# Editing a nanobody against a DUF882 domain-containing protein

The target was a DUF882 domain-containing protein from a Deltaproteobacteria bacterium.

Target sequence: MDWTVCLPVVSIDPPPPDYVYPPAYQDDPNYRPPIRFLELESLDGATMLAPNFRLDEFAQVAKGPYAVVQPHAVEEIQLLRDQVGPIVVNSGYRSPAYNQMIGGATFSRHMYGDAFDMDPANVPLSTLENLCSDSGGMLVQYQTHVHCDWRFDPVDEVFFGKESDWMPIFPAPPMVAHIERSGTVFTAPAYGFDEGEPLRRWTALSADGRVLARSVGESFEPPPGTATVTVEVGGLLFVTSDD

Starting nanobody, numbered sequentially rather than by an antibody scheme: QVQLQESGGGLVAAGGSLRLSCAASGNISDFKIVGWYRQAPGKERELVASIKKNGRTRYADSVKGRFTISRDNAKNTVYLAMASLKPEDTAVYYCAAVTERWRYSGGYSAFNGFYWGQGTQVTVSS

Co-folded model of the target and the binder:
């Protein structure tokens, strides 16, 4: 039996003010605004989209009465669940207005329905992080959950329409970070991440590349003899101070 | 900087077979996704097949059952085995890859995690 869920979708034309999407990030077809949505108030939230996941685990009226929940991403989270046991979805779909209200990133994949913030019940976060990456998902590490999105797979045509000019660009993620120094203390301001602070893993290196210290946290004070400071932000961005 | 080089294209009769290769300068075990795309004259580039780090594959409907993507980490190469070729498979075939992480220097991107090869021509005669 195929695990295919056929739910009705609707066009909302003209879109309500809460559903104004930004123009596609760097013209990437996977950042096209969706053209069709699930109308949540006309659907049963208890509908199973996968063996272990209901519609209402991914999309809630409070985050927008119309939602995008991409089938290929649901397949991926079910495959993760099959490997690690129960997963709580802390966040799935967000309307553009809801995303902006909570301080989410301008191009958050939660607005496109292929992103989940996940809290595994029975394994460490690191296990789920590795599986996200191995599945081709874009991982962002946070202290209390795992963000995974499948932005590198084509978006599902039911929500986005067929792309006649499809040409993957896969631009650098819209997230950035840099290193700042104040006296002997280093910090890593980060932009474009969703709500919450990305995990920061610091390393101090000597001039010959020897590791002098490591730590995790918002700030870092390297030991004497440090030539280079690096930070890995969100498990995704690798930033160095030697520029 | 990652470089991708396709080979194995050429002219083949309908019903024939070819195997394309994509050699990488970087370690392919670090690639999150490697895919084959194709572009026919006057048409847009389309995904043909992809393989993820965990070995899962995806195929365009038009090639399912005829094409097989695979990777060989020891040879640092990704392959596209094409069988039962049809004239509509005629195109330039491109290898493309997404890497595991994004390197930044001074806080802004100096490294893109997505790479294209130069392409190899496949021509299927009727």
């Amino acid at each position: 039996m195929d695990w295919t869920v056929c739910l009705p979708v609707v066009s909302i034309d003209p879109p309500p003010p809460d559903y104004v999407y930004p123009p596609a990030y760097q013209d990437d077809p996977n950042y096209r605004p969706p053209i069709r949505f699930l109308e949540l108030e006309s659907l049963d939230g208890a509908t199973m989209l996968a063996p272990n996941f209901r519609l209402d685990e991914f999309a809630q009226v409070a985050k927008g009465p119309y939602a995008v929940v991409q089938p290929h991403a649901v397949e991926e989270i079910q495959l993760l669940r099959d490997q690690v046991g129960p997963i709580v979805v802390n966040s799935g779909y967000r309307s553009p207005a809801y995303n902006q209200m909570i301080g989410g990133a301008t191009f958050s994949r939660h607005m496109y329905g292929d992103a989940f913030d996940m809290d595994p019940a029975n394994v460490p976060l690191s296990t789920l992080e590795n599986l996200c990456s191995d599945s081709g998902g874009m991982l962002v590490q946070y202290q209390t959950h795992v963000h995974c999105d499948w932005r590198f797979d084509p978006v599902d045509e039911v929500f986005f329409g067929k792309e006649s000019d499809w040409m993957p660009i896969f631009p650098a993620p819209p997230m950035v970070a840099h290193i700042e120094r104040s006296g002997t203390v280093f910090t890593a301001p980060a932009y474009g991440f969703d709500e919450g602070e990305p995990l920061r893993r610091w390393t101090a290196l000597s001039a010959d590349g020897r590791v002098l210290a490591r730590s995790v946290g918002e700030s870092f004070e390297p030991p004497p003899g440090t030539a280079t400071v690096t930070v890995e932000v969100g498990g995704l961005l690798f930033v160095t101070s030697d520029d | 900087q990652v470089q991708l080089q396709e080979s194995g294209g050429g002219l083949v009769a309908a019903g024939g077979s070819l195997r394309l290769s994509c050699a990488a300068s970087g370690n392919i075990s670090d690639f999150k996704i490697v895919g084959w795309y194709r572009q026919a004259p006057g048409k847009e580039r389309e995904l043909v097949a992809s393989i993820k780090k965990n070995g899962r594959t995806r195929y365009a409907d038009s090639v399912k059952g005829r094409f097989t993507i695979s990777r060989d980490n020891a040879k640092n190469t990704v392959y596209l085995a094409m069988a039962s070729l049809k004239p509509e498979d005629t195109a330039v075939y491109y290898c493309a890859a997404v890497t595991e992480r994004w390197r930044y220097s001074g806080g802004y991107s100096a490294f893109n995690g997505f790479y294209w090869g130069q392409g190899t021509q496949v021509t299927v005669s009727s």

All structures and outcomes came from comparing predicted complexes, and nothing was measured.

## Step 1

K52T+V98W+G106Y+F114W came out far behind the starting design in the prediction. In CDR2, K52 had formed salt bridges with target E76 and D153, which threonine cannot make. The other edits enlarged CDR3 side chains, including two already against target F170. No reliable pose emerged, so lost charge and crowding remained guesses.

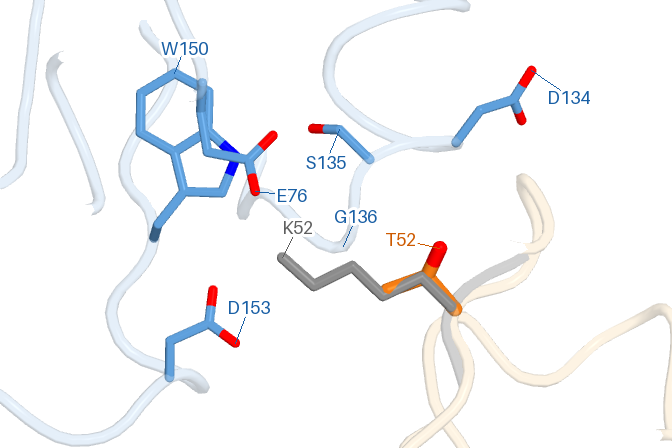
K52T overlaid on the parent's pose near target E76 and D153, with the old side chain gray, the new one orange and target residues blue. These views use one predicted model apiece and draw its polar contacts as dashes; some don't hold up in repeat predictions, and the text doesn't count them.

## Step 2

K32I+K53R+R101K was predicted to stabilize the complex and became the parent. In CDR1, I32 gave up lysine's hydrogen bond to the backbone of target G137, but rested against S133 as well as G136 and F152. R53 added a salt bridge and a backbone hydrogen bond with target D134, while K101 paired with target E232. Better charge pairing may have helped, though no edit was tested alone.

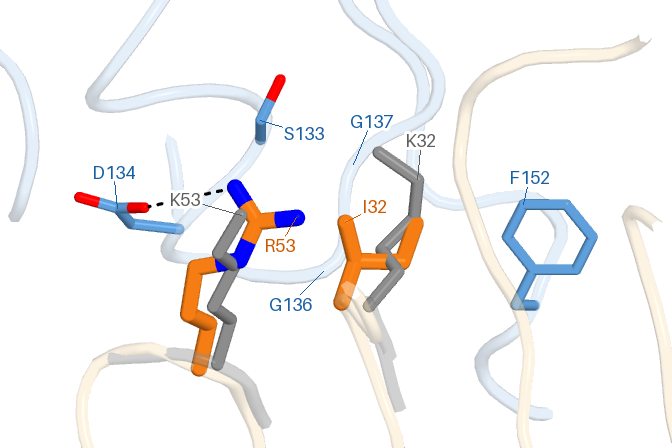
K32I and K53R beside target S133, D134, G136 and F152.

## Step 3

I32S+I33Q+K52Y was less likely to bind than the parent, by the model. Both CDR1 isoleucines had covered target G136 and F152, whereas their polar replacements only grazed the surface. Y52 hydrogen-bonded to target D153 but lost both salt bridges. Weaker nonpolar packing and the missing charge were both plausible costs.

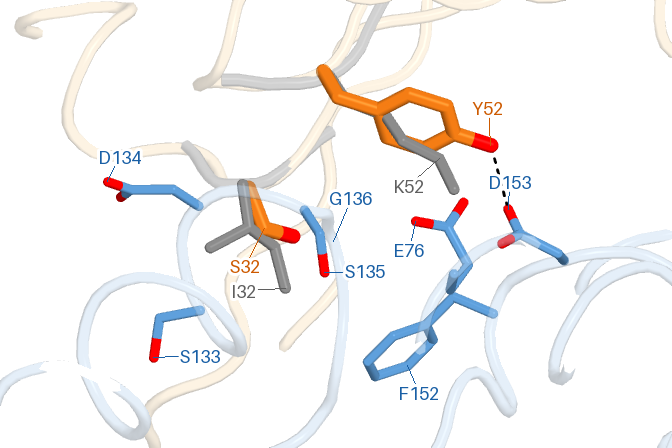
K52Y and I32S near target E76, S135, F152 and D153.

## Step 4

Y104A+F111Y+G113P+F114Y came out ahead in the prediction and was carried forward as the parent. The pose shifted, and A104 kept none of tyrosine's contacts with target M175 and L237 through T240.

A later stretch of CDR3 engaged instead. Y111, where phenylalanine had made no lasting contact, nestled against target Y25, Y31 and F107, with backbone hydrogen bonds to Y31 and R151. P113 settled onto target M138 and F152, and Y114 moved from target I169 and F170 to F152. The unedited N112 gained a hydrogen bond to target D28. Proline's rigidity may have helped hold this arrangement, but the edits shared the credit.

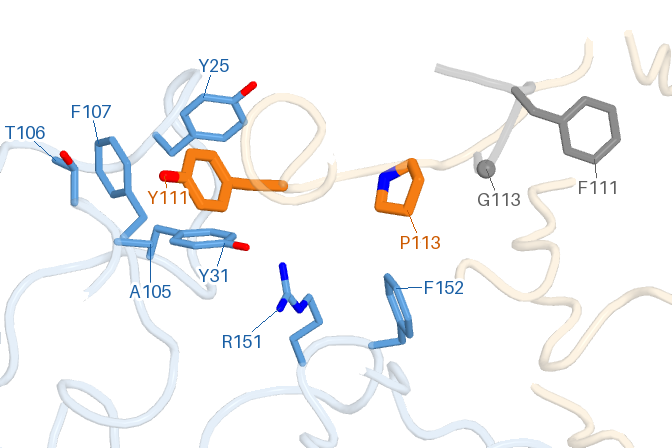
F111Y and G113P near target Y25, Y31, F107 and F152, with the old binder overlaid on the new pose.

## Step 5

N54Y+S109R+P113Y was predicted to destabilize the complex greatly. Y54 still touched target D134 but lost asparagine's hydrogen bonds to its backbone. Neither R109 nor Y113 found a steady partner, so proline's packing on target M138 and F152 went unreplaced. The pose shifted, perhaps because larger side chains fitted these sites poorly.

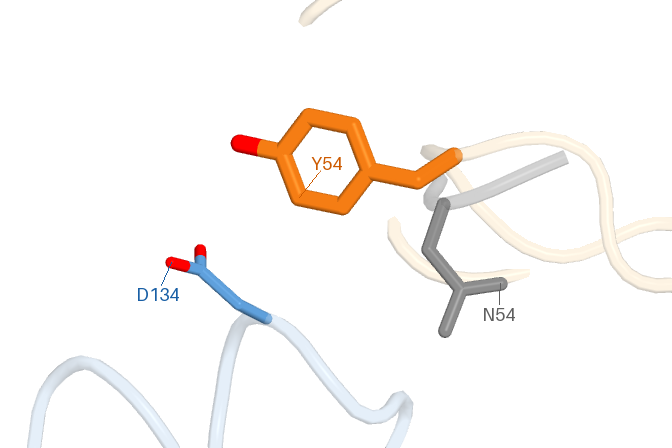
N54Y at target D134, with the old binder overlaid on the new pose.

## Step 6

By the model, I33A+N54D+R58Y+P113S was much less likely to bind, and it took a different pose. A33 lost target F152, S113 lost target M138, and Y58 kept target P154 but not the salt bridge to D153. D54 retained the backbone-to-backbone bond with target D134 while placing like charges together. CDR2 had become less positive, probably a poor match for this acidic surface.

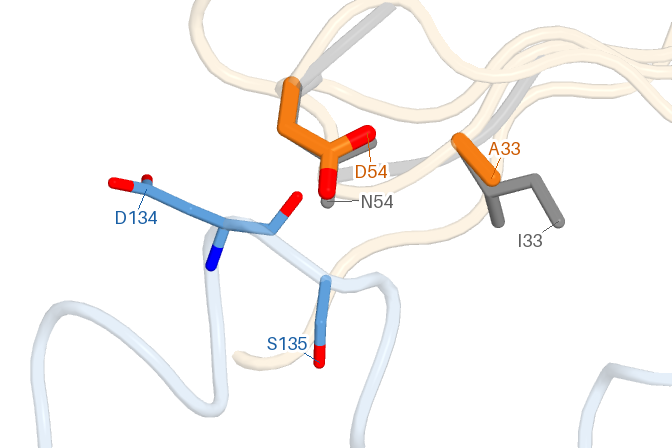
N54D and I33A with target D134 and S135, the old binder overlaid on the new pose.

## Step 7

The prediction put N54H+R56L+R58K+Y114D far behind the parent. Leucine could not reproduce R56's salt bridge with target E76, and aspartate introduced charge where Y114 had lain against target F152. H54 and K58 altered the residues facing target D134 and D153. Without a trustworthy pose, the cause stayed open.

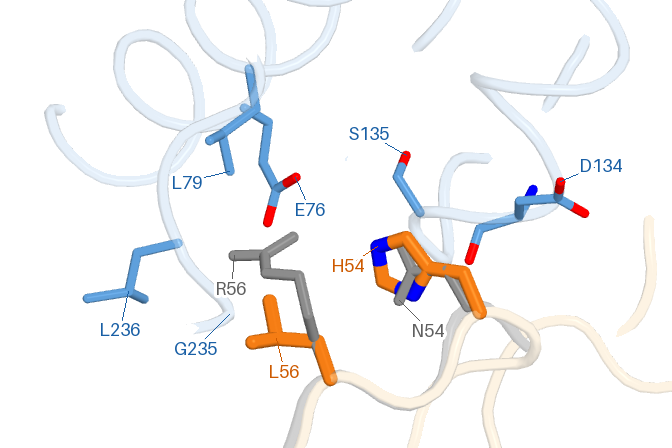
N54H and R56L overlaid on the parent's pose near target E76, L79 and D134.

## Step 8

I32S+K52T+N54Y+V98F was also far less likely to bind, by the model, and gave no dependable pose. It removed K52's charge, replaced the hydrogen-bonding N54, and changed the size of two side chains contacting target F152. The first three edits had each appeared in earlier setbacks, always in combination.

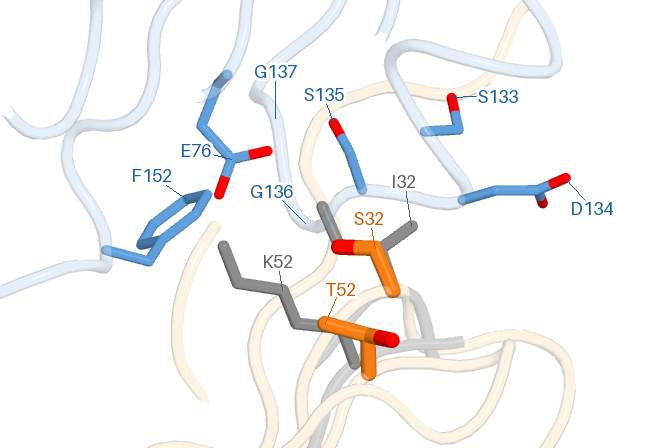
K52T and I32S overlaid on the parent's pose near target E76, S135 and F152.

## Step 9

R56F+Y108T+P113V came out behind in the prediction. F56 exchanged the salt bridge with target E76 for nonpolar contact with L79, and T108 lost tyrosine's contact with target V140. In the different pose that resulted, V113 lay on target P171 rather than M138 and F152. The new hydrophobic contacts apparently did not compensate.

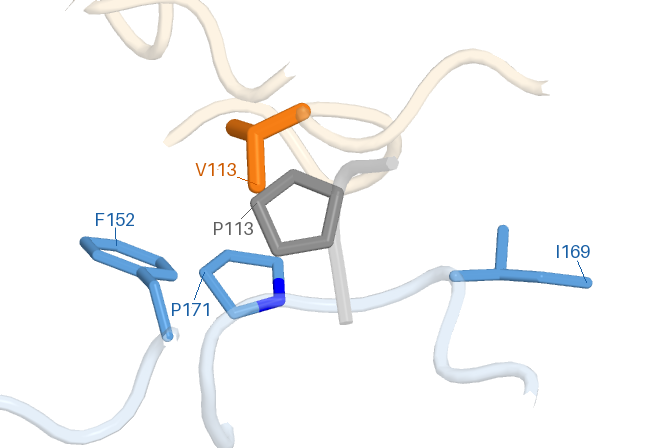
P113V near target F152, I169 and P171, with the old binder overlaid on the new pose.

## Step 10

A large destabilization was predicted for K52R+R56Y+Y108N+N112D. R52 bridged to target D153 but not E76, and Y56 leaned on target L79, although the binder's R58 picked up E76. N108 moved from target V140 to H178. D112 lost target Y25 and D28, possibly through repulsion between the aspartates. As the pose shifted, Y111 also lost contacts with target Y31 and F107.

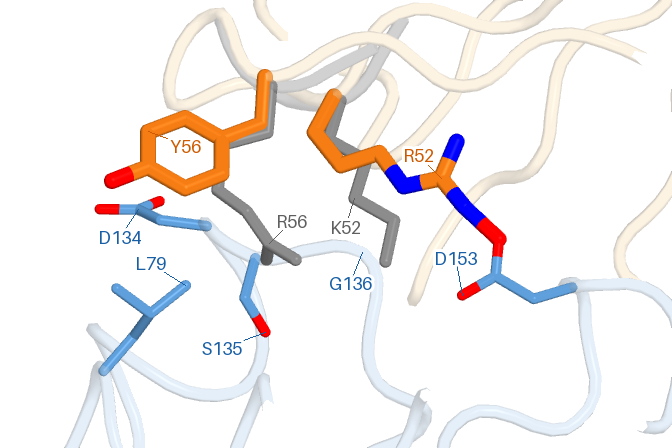
K52R and R56Y near target L79, S135 and D153, with the old binder overlaid on the new pose.

## Step 11

I32K+K101R+W102G+Y114F left the nanobody less likely to bind, by the model. K32 regained its bond to target G137 but stopped covering G136 and F152. R101 formed a salt bridge with target E232, G102 traded packing on target L139 for a backbone bond with L236, and F114 added target F170. In the shifted pose, Y111's loss of contacts with target Y25, Y31 and F107 may have outweighed these gains.

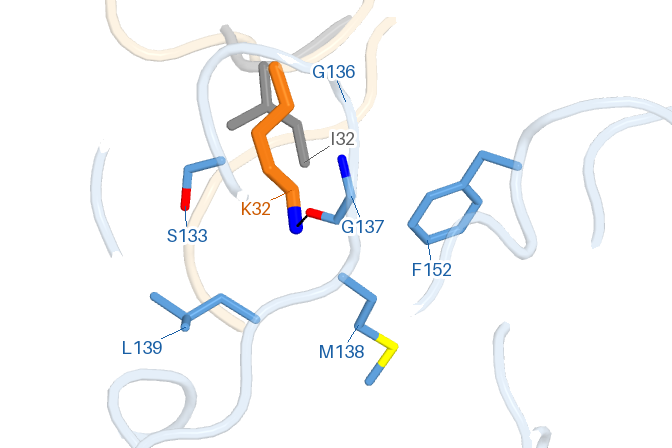
I32K near target S133, G137 and F152, with the old binder overlaid on the new pose.

## Step 12

R53K+S109H+P113Q fell far behind in the prediction and adopted a different pose. K53 kept the backbone bond with target D134 but not the salt bridge, suggesting that arginine's reach mattered. H109 made no lasting contact, and Q113 sat on target P173, away from M138 and F152.

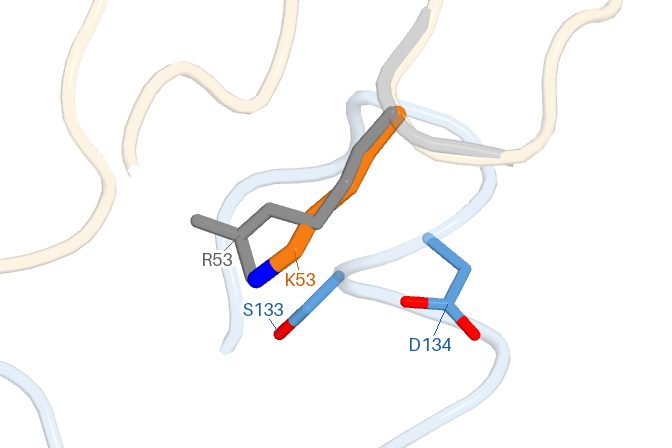
R53K beside target S133 and D134, with the old binder overlaid on the new pose.

## Step 13

K52R+Y111F+P113E was predicted to destabilize the complex. R52 again bridged only to target D153, and E113 had no steady partner. In a different pose, F111 lay against target P173, M175, V176 and L237 rather than the aromatic cluster. The missing hydroxyl could not be singled out, since the proline that had occupied a nonpolar patch was replaced too.

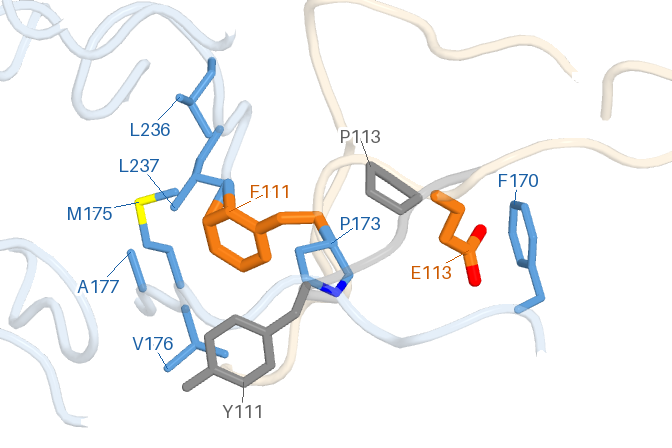
Y111F and P113E with target P173, M175, V176 and L237, the old binder overlaid on the new pose.

## Step 14

The model rated V98L+W102L+R103Y much less likely to bind. L98 preserved contact with target F152. L102 left target L139 for backbone bonds with L236 and F238, and Y103 gained contact with target F238. The pose shifted and Y111 again lost contacts with the aromatic cluster, suggesting that the target's C-terminal stretch was a poor substitute.

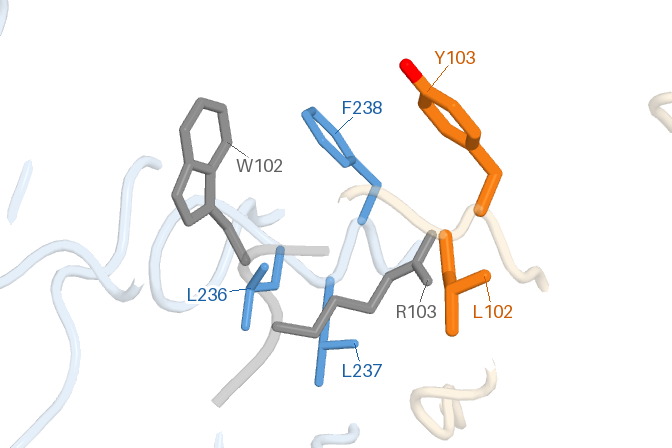
W102L and R103Y near target L236, L237 and F238, with the old binder overlaid on the new pose.

## What the predictions favored

The best design came from step 4 and carried K32I+K53R+R101K+Y104A+F111Y+G113P+F114Y. It came out far ahead of the start, with a confidently predicted interface.

Final sequence: QVQLQESGGGLVAAGGSLRLSCAASGNISDFIIVGWYRQAPGKERELVASIKRNGRTRYADSVKGRFTISRDNAKNTVYLAMASLKPEDTAVYYCAAVTEKWRASGGYSAYNPYYWGQGTQVTVSS

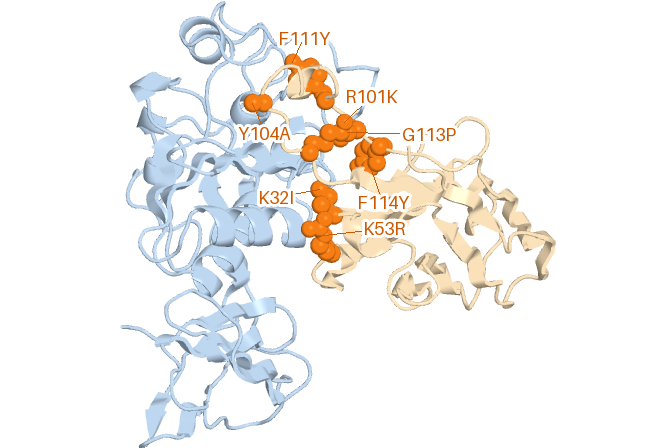
The whole final complex, with the target pale blue, the binder pale orange and side chains that differ from the start as orange spheres.

Because edits always came in groups, these preferences were inferences. The predictions favored a positive CDR2 against the target's acidic residues: K52 between E76 and D153, R53 on D134, R56 on E76 and R58 on D153. The binder's small, neutral N54 supplied hydrogen bonds to the backbone of target D134.

Around target F152, they favored nonpolar or aromatic side chains: I32, I33, V98, P113 and Y114. Further CDR3 contacts came from W102 on target L139, Y108 on target V140, Y111 in the target's Y25, Y31 and F107 cluster, and N112 on target D28.

The predictions disfavored variants that removed CDR2's positive charges, put acidic residues at binder positions 54 or 112 to 114, or replaced P113. Even lysine and arginine swaps lost salt bridges at positions 52 and 53, and new contacts around target L236 to F238 never made up for losing the aromatic cluster.